Fitting a nanobody to a fungal CFEM domain

A site that offers exposed backbone beside nonpolar side chains poses two chemical problems at once: a binder must align its hydrogen bonds precisely and fit closely enough to exclude water. The target here, a CFEM domain-containing protein from leotiomyceta, presented such a site across a strand, a helix and a loop. All structures and changes in binding were predicted by computer rather than measured in the laboratory.

Target sequence: MKFSTTMIAIAAAGLASAQLPNVPRCSINCFVSALTSDGCSQLLDFKCHCQKPELVTTITPCVEAACGYNDRVSVSNIVVAQCSSAGHPIDIPPVATKA

Starting nanobody: QVQLQESGGGLVMTGGSLRLSCAVSGRTGRPLYMAWFRQAPGKEREFVSGMGIKGGRTYSADSVKDRFTISRDKTKNTVYLQMNSLKPEDTAVYYCAALVVLFGPGSGYGVLTLYWGQGTQVTVSS

This is the structural model for those sequences.
């Protein structure tokens, strides 16, 4: 099926091709780092990202440094949900609670 | 909404140079990362070069990494792709892409959204 370019010669406004909703403000840079540095050529293509160990190993320490507990849980839920939807479910260790 | 407008494409001989520009405009949202992709006829769209806007860190595909340079002009909200030593295999439509965050009013969370430009043709002749 043809898609993309012909669809909208009129789409001078730029076409949004993918979204990642409900991202905590504190985690924005963490997602950018994880999604742009793991060799995947499609920026929001979780089918690729979820097969890379860099997804978890990059994002986890970043959110631990930048986010509180509830936001770290939200990030974990986002990643698990995105990977499950992409057909590559992953396991993430439970978010550590403060001691 | 975010608008991306590419320019600078054209016809060039093998060994020549071109500079592509991508101007970012629109209502809301801040670009976090900008990149160039390309698509040759009959091929999949592939990553060319990208740049984190805040930190300035750049990334390039191995096939172009010593020939193409991504940069930005902070005052004009514009990203550039300097393409040197062009080869016929660089012939493609080049697309600018932007990863943008949008926040709702009073919201502590946002939506990461990927936007694409319309593309600009680059043709490298032998």
């Amino acid at each position: 099926m043809k898609f993309s370019t012909t669809m909208i010669a009129i789409a001078a406004a730029g076409l949004a091709s993918a979204q990642l909703p409900n991202v905590p403000r504190c985690s924005i840079n963490c997602f950018v780092s994880a999604l742009t540095s793991d060799g995947c050529s499609q920026l929001l293509d979780f089918k690729c990202h979820c097969q890379k160990p860099e997804l978890v190993t990059t994002i986890t320490p970043c959110v631990e440094a930048a986010c509180g507990y509830n936001d770290r849980v939200s990030v974990s839920n986002i990643v698990v949900a995105q990977c499950s939807s992409a057909g590559h479910p992953i396991d993430i260790p439970p978010v550590a609670t403060k001691a | 909404q975010v608008q991306l407008q590419e320019s600078g494409g054209g016809l060039v001989m093998t060994g020549g140079s071109l500079r592509l520009s991508c101007a970012v405009s629109g209502r809301t949202g801040r670009p976090l990362y900008m990149a160039w992709f390309r698509q040759a006829p009959g091929k999949e769209r592939e990553f060319v070069s990208g740049m984190g806007i805040k930190g300035g860190r750049t990334y390039s595909a191995d096939s172009v990494k010593d020939r193409f340079t991504i940069s930005r002009d902070k005052t004009k909200n514009t990203v550039y792709l300097q393409m040197n030593s062009l080869k016929p295999e660089d012939t493609a439509v080049y697309y600018c892409a932007a990863l943008v965050v949008l926040f709702g009013p009073g919201s502590g969370y946002g939506v990461l959204t990927l936007y694409w430009g319309q593309g600009t043709q680059v043709t490298v002749s032998s």

Residues were numbered sequentially along each chain, not by an antibody convention. At the start, the backbone of nanobody residues 108 to 114, in the third binding loop (CDR3), paired with the target between A18 and R25. Nanobody L32, V101, F103 and L112 gathered around I28 on the target helix, while Y33, L99 and L114 met the target loop at L43 or L44. Each trial modified the best design so far, called the parent, and was compared with it.

Trial 1. Changing Y to W at position 33 in CDR1 and G to N at position 108 in CDR3 was expected to enhance affinity. W33 lay against target T36 and L43, as the tyrosine had. N108 kept the backbone hydrogen bond to target R25 and added a hydrogen bond to D71. An amide suits a carboxylate partner, though the larger ring may also have contributed. This design became the parent.

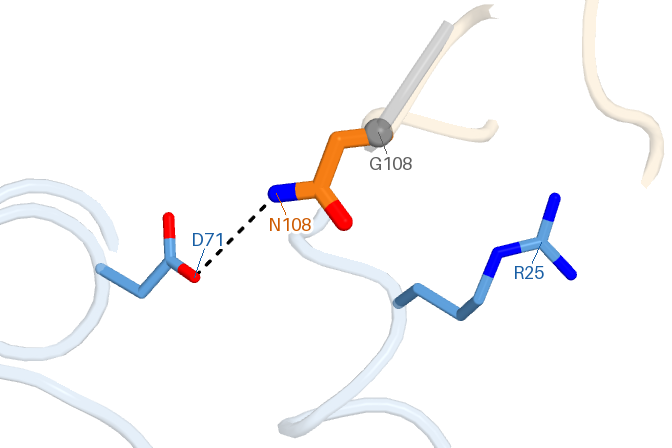
G to N at position 108, with the old residue in gray, the new in orange, and target R25 and D71 in blue. Only one of the repeated predictions is pictured each time, with dashes for its possible hydrogen bonds; the text goes by what most predictions agree on, which may be fewer bonds.

Trial 2. With G to S at position 110 and V to D at position 111, predicted binding was far weaker. In the parent, G110 had formed backbone hydrogen bonds with target N22 and V23, and V111 had rested on Q19 and P21. The variant could not be placed reliably. Added bulk at 110 or charge at 111 may have disturbed the strand pairing, and neither was kept.

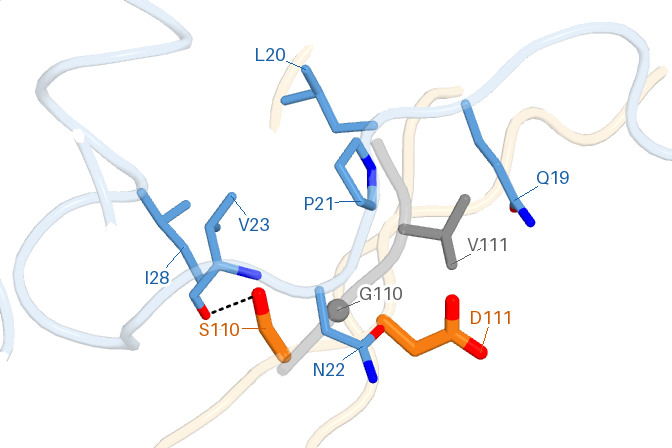
G to S at position 110 and V to D at position 111, beside target Q19 through V23.

Trial 3. The substitutions N to D at position 108 and L to G at position 112 were predicted to destabilize the complex severely and were discarded. No dependable arrangement emerged. L112 had nestled among target L20, V23, I28 and F31, a nonpolar cluster that glycine cannot fill, while D108 would have brought a negative charge near target D71. Either could explain the loss.

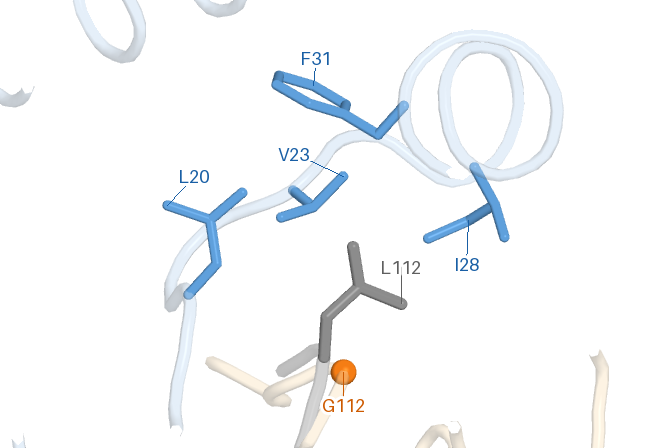
L to G at position 112, with target L20, V23, I28 and F31.

Trial 4. A variant carrying L to I at position 32 in CDR1 and F to Y at position 103 in CDR3 was predicted to bind worse. I32 still touched target V32, and Y103 still touched R25, but both lost I28. Poorer coverage of this helix residue probably outweighed a new contact between nanobody W33 and target V32. The parent was retained.

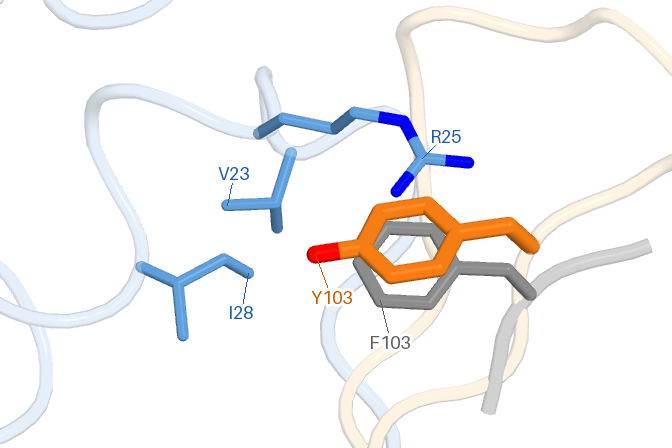
F to Y at position 103, near target V23, R25 and I28.

Trial 5. Two CDR3 substitutions, V to L at position 101 and F to L at position 103, were expected to reduce affinity greatly. Position 101 stayed against target I28, but L103 reached only R25. The nanobody shifted, losing hydrogen bonds to target D71 and Q19 and the contact of its L99 with target L44. Nonpolar character alone apparently could not replace the original shapes, and the pair was dropped.

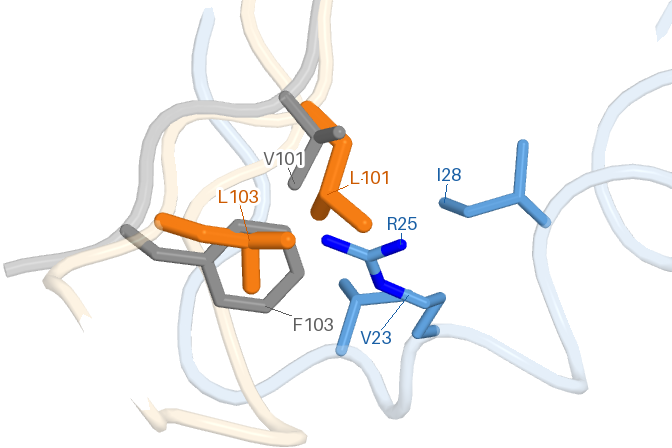
V to L at position 101 and F to L at position 103, with target V23, R25 and I28.

Trial 6. When L to I at position 32 was combined with G to M at position 110, predicted binding was much weaker, and the parent stood. The model gave no trustworthy placement. G110 had lain tight against the target backbone at N22 and V23, where methionine may not fit. Serine there had accompanied a similar loss, but isoleucine at 32 also remained suspect.

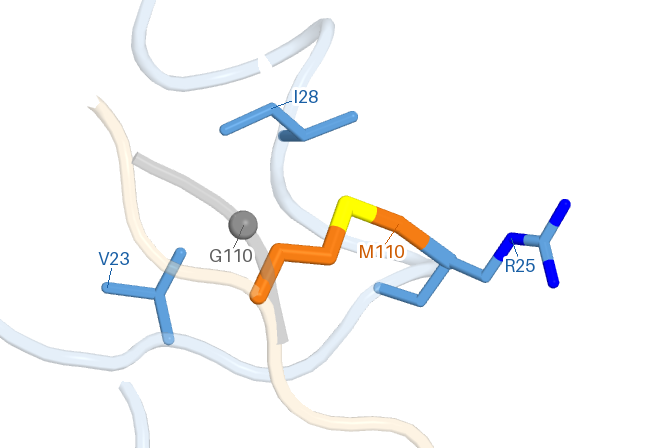
G to M at position 110, near target V23, R25 and I28.

Trial 7. Pairing F to L at position 103 with L to M at position 112 was predicted to destabilize the complex greatly. Both original side chains had touched target I28, so the substitutions may have loosened one patch from two sides. Without a reliable structure of the variant, this remained conjecture. Neither was carried forward.

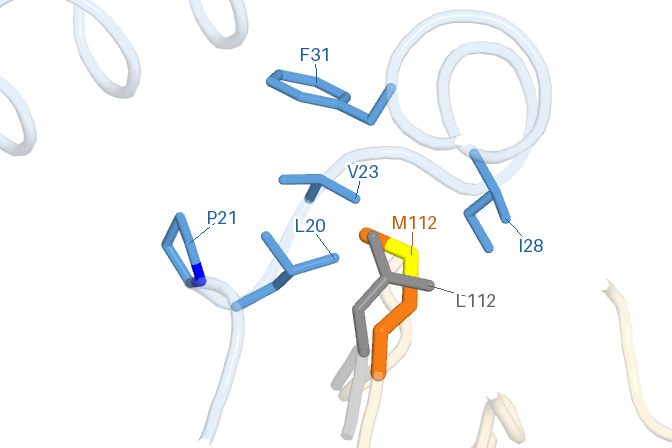
L to M at position 112, with target L20, P21, V23, I28 and F31.

Trial 8. The design with L to V at position 102 and F to D at position 103 was predicted to bind far worse and was set aside. Position 102 had no consistent target contact in either form. D103 made a salt bridge with target R25 but gave up the ring's packing against R25 and I28, and nanobody L32 also lost I28. The ion pair and new hydrogen bonds to target S41 and S74 seemingly did not repay the lost packing.

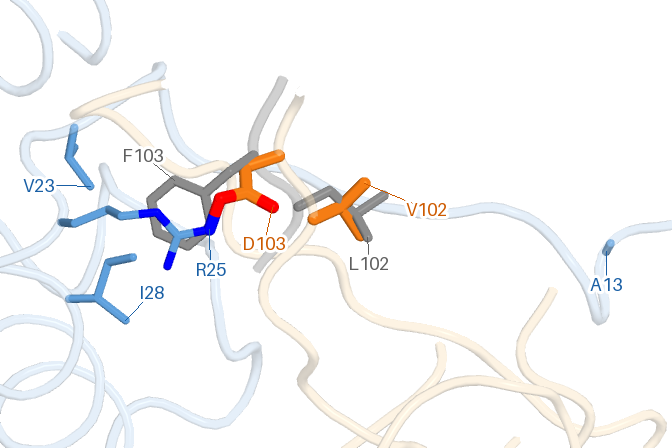
L to V at position 102 and F to D at position 103, with target A13, V23, R25 and I28.

Trial 9. Introducing L to V at position 112 and T to I at position 113 was expected to reduce affinity sharply. The variant's placement was uncertain, but the parent suggested two causes. Valine may be too short for the cluster around target F31, and isoleucine lacks the hydroxyl with which T113 could hydrogen-bond to target Q19. The parent was unchanged.

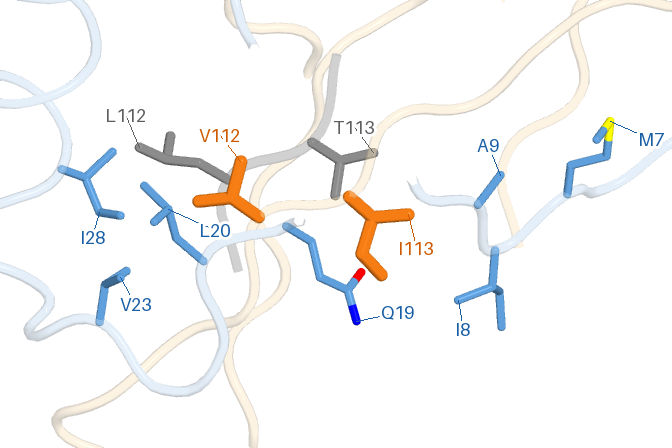
L to V at position 112 and T to I at position 113, with target residues including Q19, L20, V23 and I28.

Trial 10. After the substitutions L to Y at position 99 and S to Y at position 107, both in CDR3, predicted binding was far weaker. L99 had fitted against target L43 and L44, and the backbone of S107 had hydrogen-bonded to target R25. A bulky ring might crowd either spot, although no credible complex was available to show it. Both were rejected.

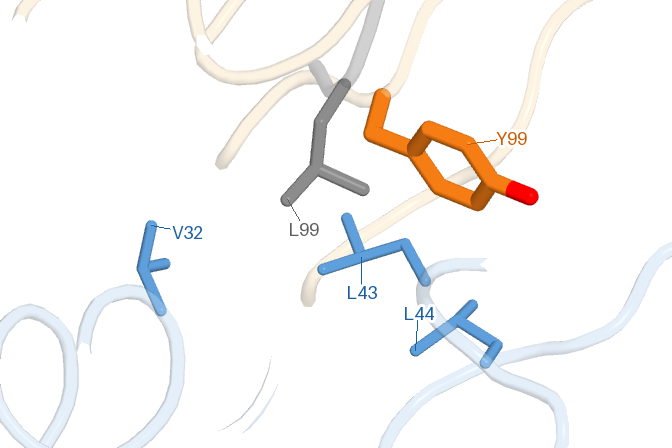
L to Y at position 99, with target V32, L43 and L44.

Trial 11. Changing L to D at position 99 and L to I at position 102 was predicted to destabilize the complex severely, so the parent remained. The variant found no well-defined position on the target. Since L102 had made no lasting contact, the likelier cause was a carboxylate facing target L43 and L44, whose side chains cannot compensate it for lost water.

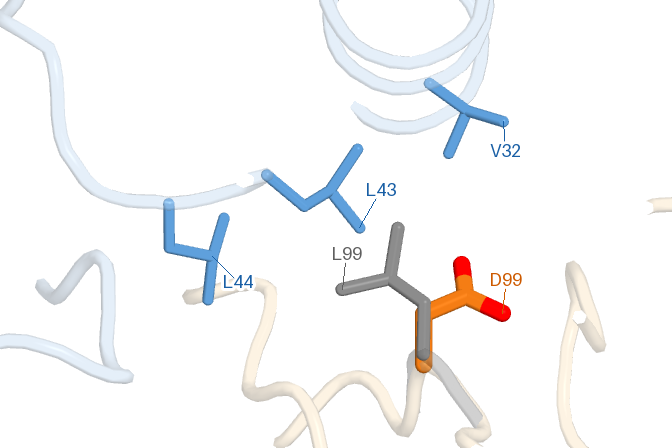
L to D at position 99, with target V32, L43 and L44.

Trial 12. With G to F at position 52 in CDR2 and L to E at position 114 in CDR3, predicted binding was stronger. F52 reached target V32, where glycine had made no steady contact. E114 preserved the leucine's contacts and added hydrogen bonds to target S17 and the backbone of L43 and L44, polar partners that plausibly accommodated its charge. The nanobody shifted, and its L112 lost packing against target L20 and V23. The two contributions could not be separated, and both substitutions entered the parent.

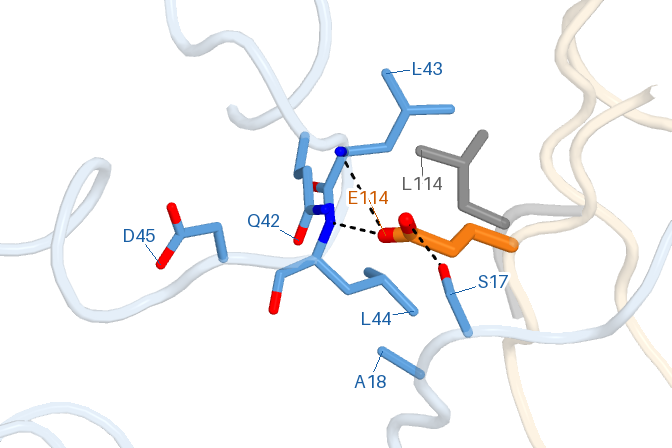
L to E at position 114, with target S17, A18 and Q42 through D45.

Trial 13. A variant bearing F to K at position 103 and Y to I at position 115 was predicted to bind worse and was not kept. K103 lost the ring's contacts with target R25 and I28, perhaps because arginine repels lysine. Y115 had lain against target A16, whereas I115 only grazed S17. Hydrogen bonds from nanobody N108 to target D71 and from E114 to S17 also disappeared.

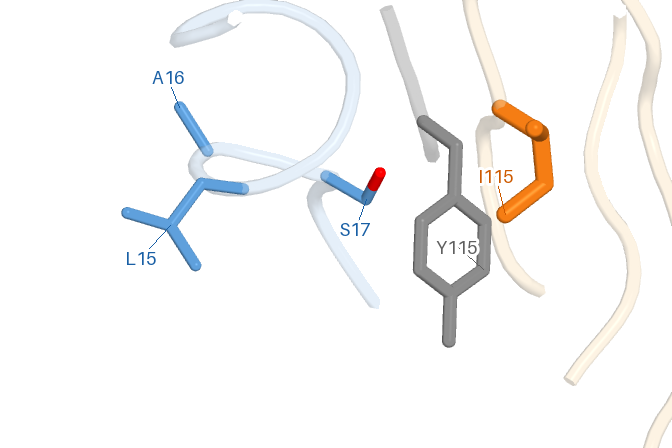
Y to I at position 115, beside target L15, A16 and S17.

Trial 14. The substitutions W to F at position 33 and V to T at position 111 were predicted to stabilize the complex. Neither changed partners: F33 met target V32, T36 and L43, and T111 met Q19 and P21. Elsewhere, nanobody Y59 gained a hydrogen bond to the backbone of target S37 and L112 regained L20, though L99 lost L43. Threonine favors strands and may suit a polar neighbor such as glutamine, but the contacts did not single out a cause. This became the new parent.

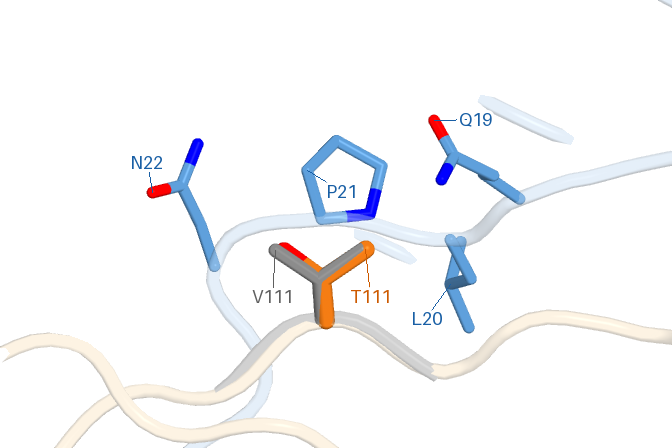
V to T at position 111, beside target Q19 through N22.

Trial 15. Combining Y to T at position 109 with L to M at position 112 was expected to reduce affinity. T109 retained contact with target N22, V23 and P24. M112 kept its backbone hydrogen bond and its contact with target I28, but traded packing against L20, V23 and F31 for L44. Unbranched methionine may have filled the cluster less well than leucine. The parent was kept.

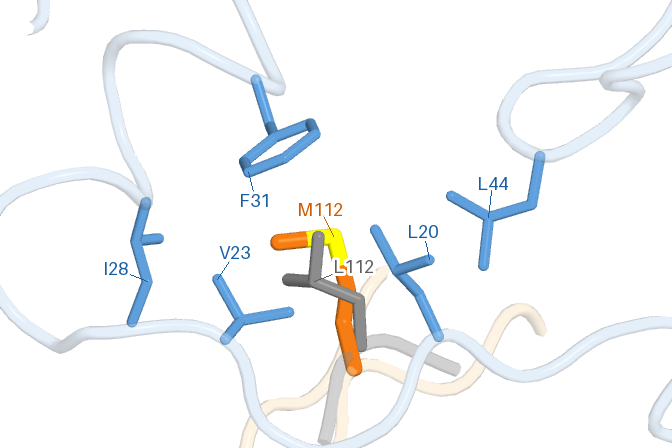
L to M at position 112, with target L20, V23, I28, F31 and L44.

Trial 16. For R to D at position 30 in CDR1 together with Y to T at position 109, predicted binding was weaker, and the pair was discarded. Position 30 had no regular target partner before or after, and T109 kept the tyrosine's neighbors, so local contacts explained little. Farther away, nanobody F33 lost target L43, and L112 lost F31. Threonine at 109 had now accompanied two losses, suggesting, without proof, that the broader ring was useful.

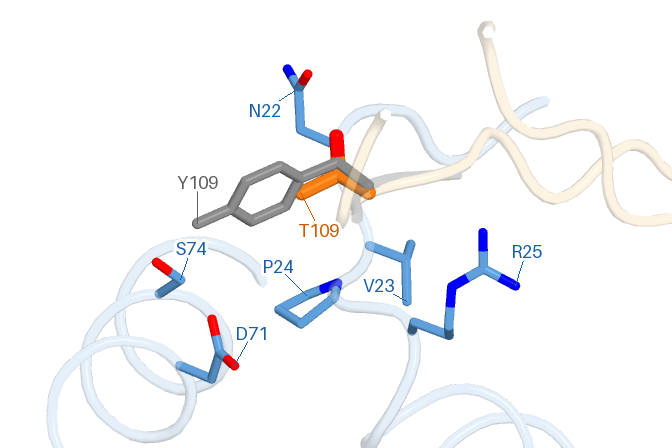
Y to T at position 109, with target N22 through R25, D71 and S74.

The best design came from trial 14 and was predicted to bind far better than the starting nanobody, from which it differed by F33, F52, N108, T111 and E114.

Final nanobody: QVQLQESGGGLVMTGGSLRLSCAVSGRTGRPLFMAWFRQAPGKEREFVSGMFIKGGRTYSADSVKDRFTISRDKTKNTVYLQMNSLKPEDTAVYYCAALVVLFGPGSNYGTLTEYWGQGTQVTVSS

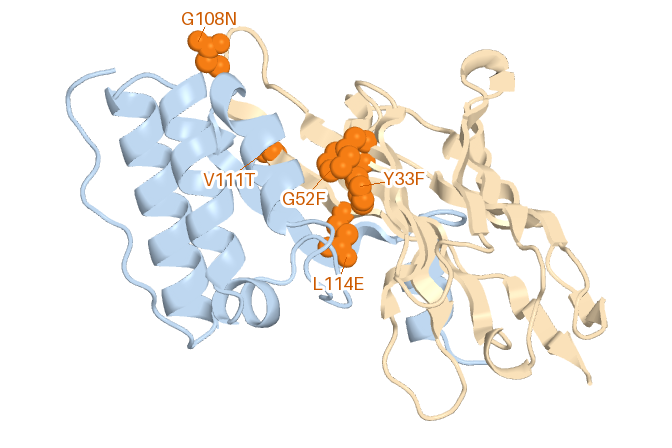
The final complex, with the target in pale blue, the nanobody in pale orange, and side chains that differ from the start as orange spheres.

Because every trial changed two positions, the preferences of this target were inferences. The predictions favored a CDR3 that paired its backbone with the target strand, with glycine at 110, leucine at 112 to fill the nonpolar cluster, and threonines at 111 and 113 beside target Q19. Tyrosine suited 109 and asparagine suited 108, although the latter's hydrogen bond to target D71 was absent from the final model. On the target helix, they favored nanobody L32, V101 and F103 around I28, and aromatic rings at 33 and 52 against V32. At the target loop, they favored leucine at 99 and glutamate at 114, where the charge had hydrogen-bonding partners.

The predictions argued against adding a side chain at 110, shortening or reshaping L112, placing charge or a large ring at 99, and replacing F103, even to gain a salt bridge. Overall, they favored a binder that kept the strand pairing intact, covered the helix with closely fitting nonpolar side chains, and placed polar groups where the target could hydrogen-bond to them.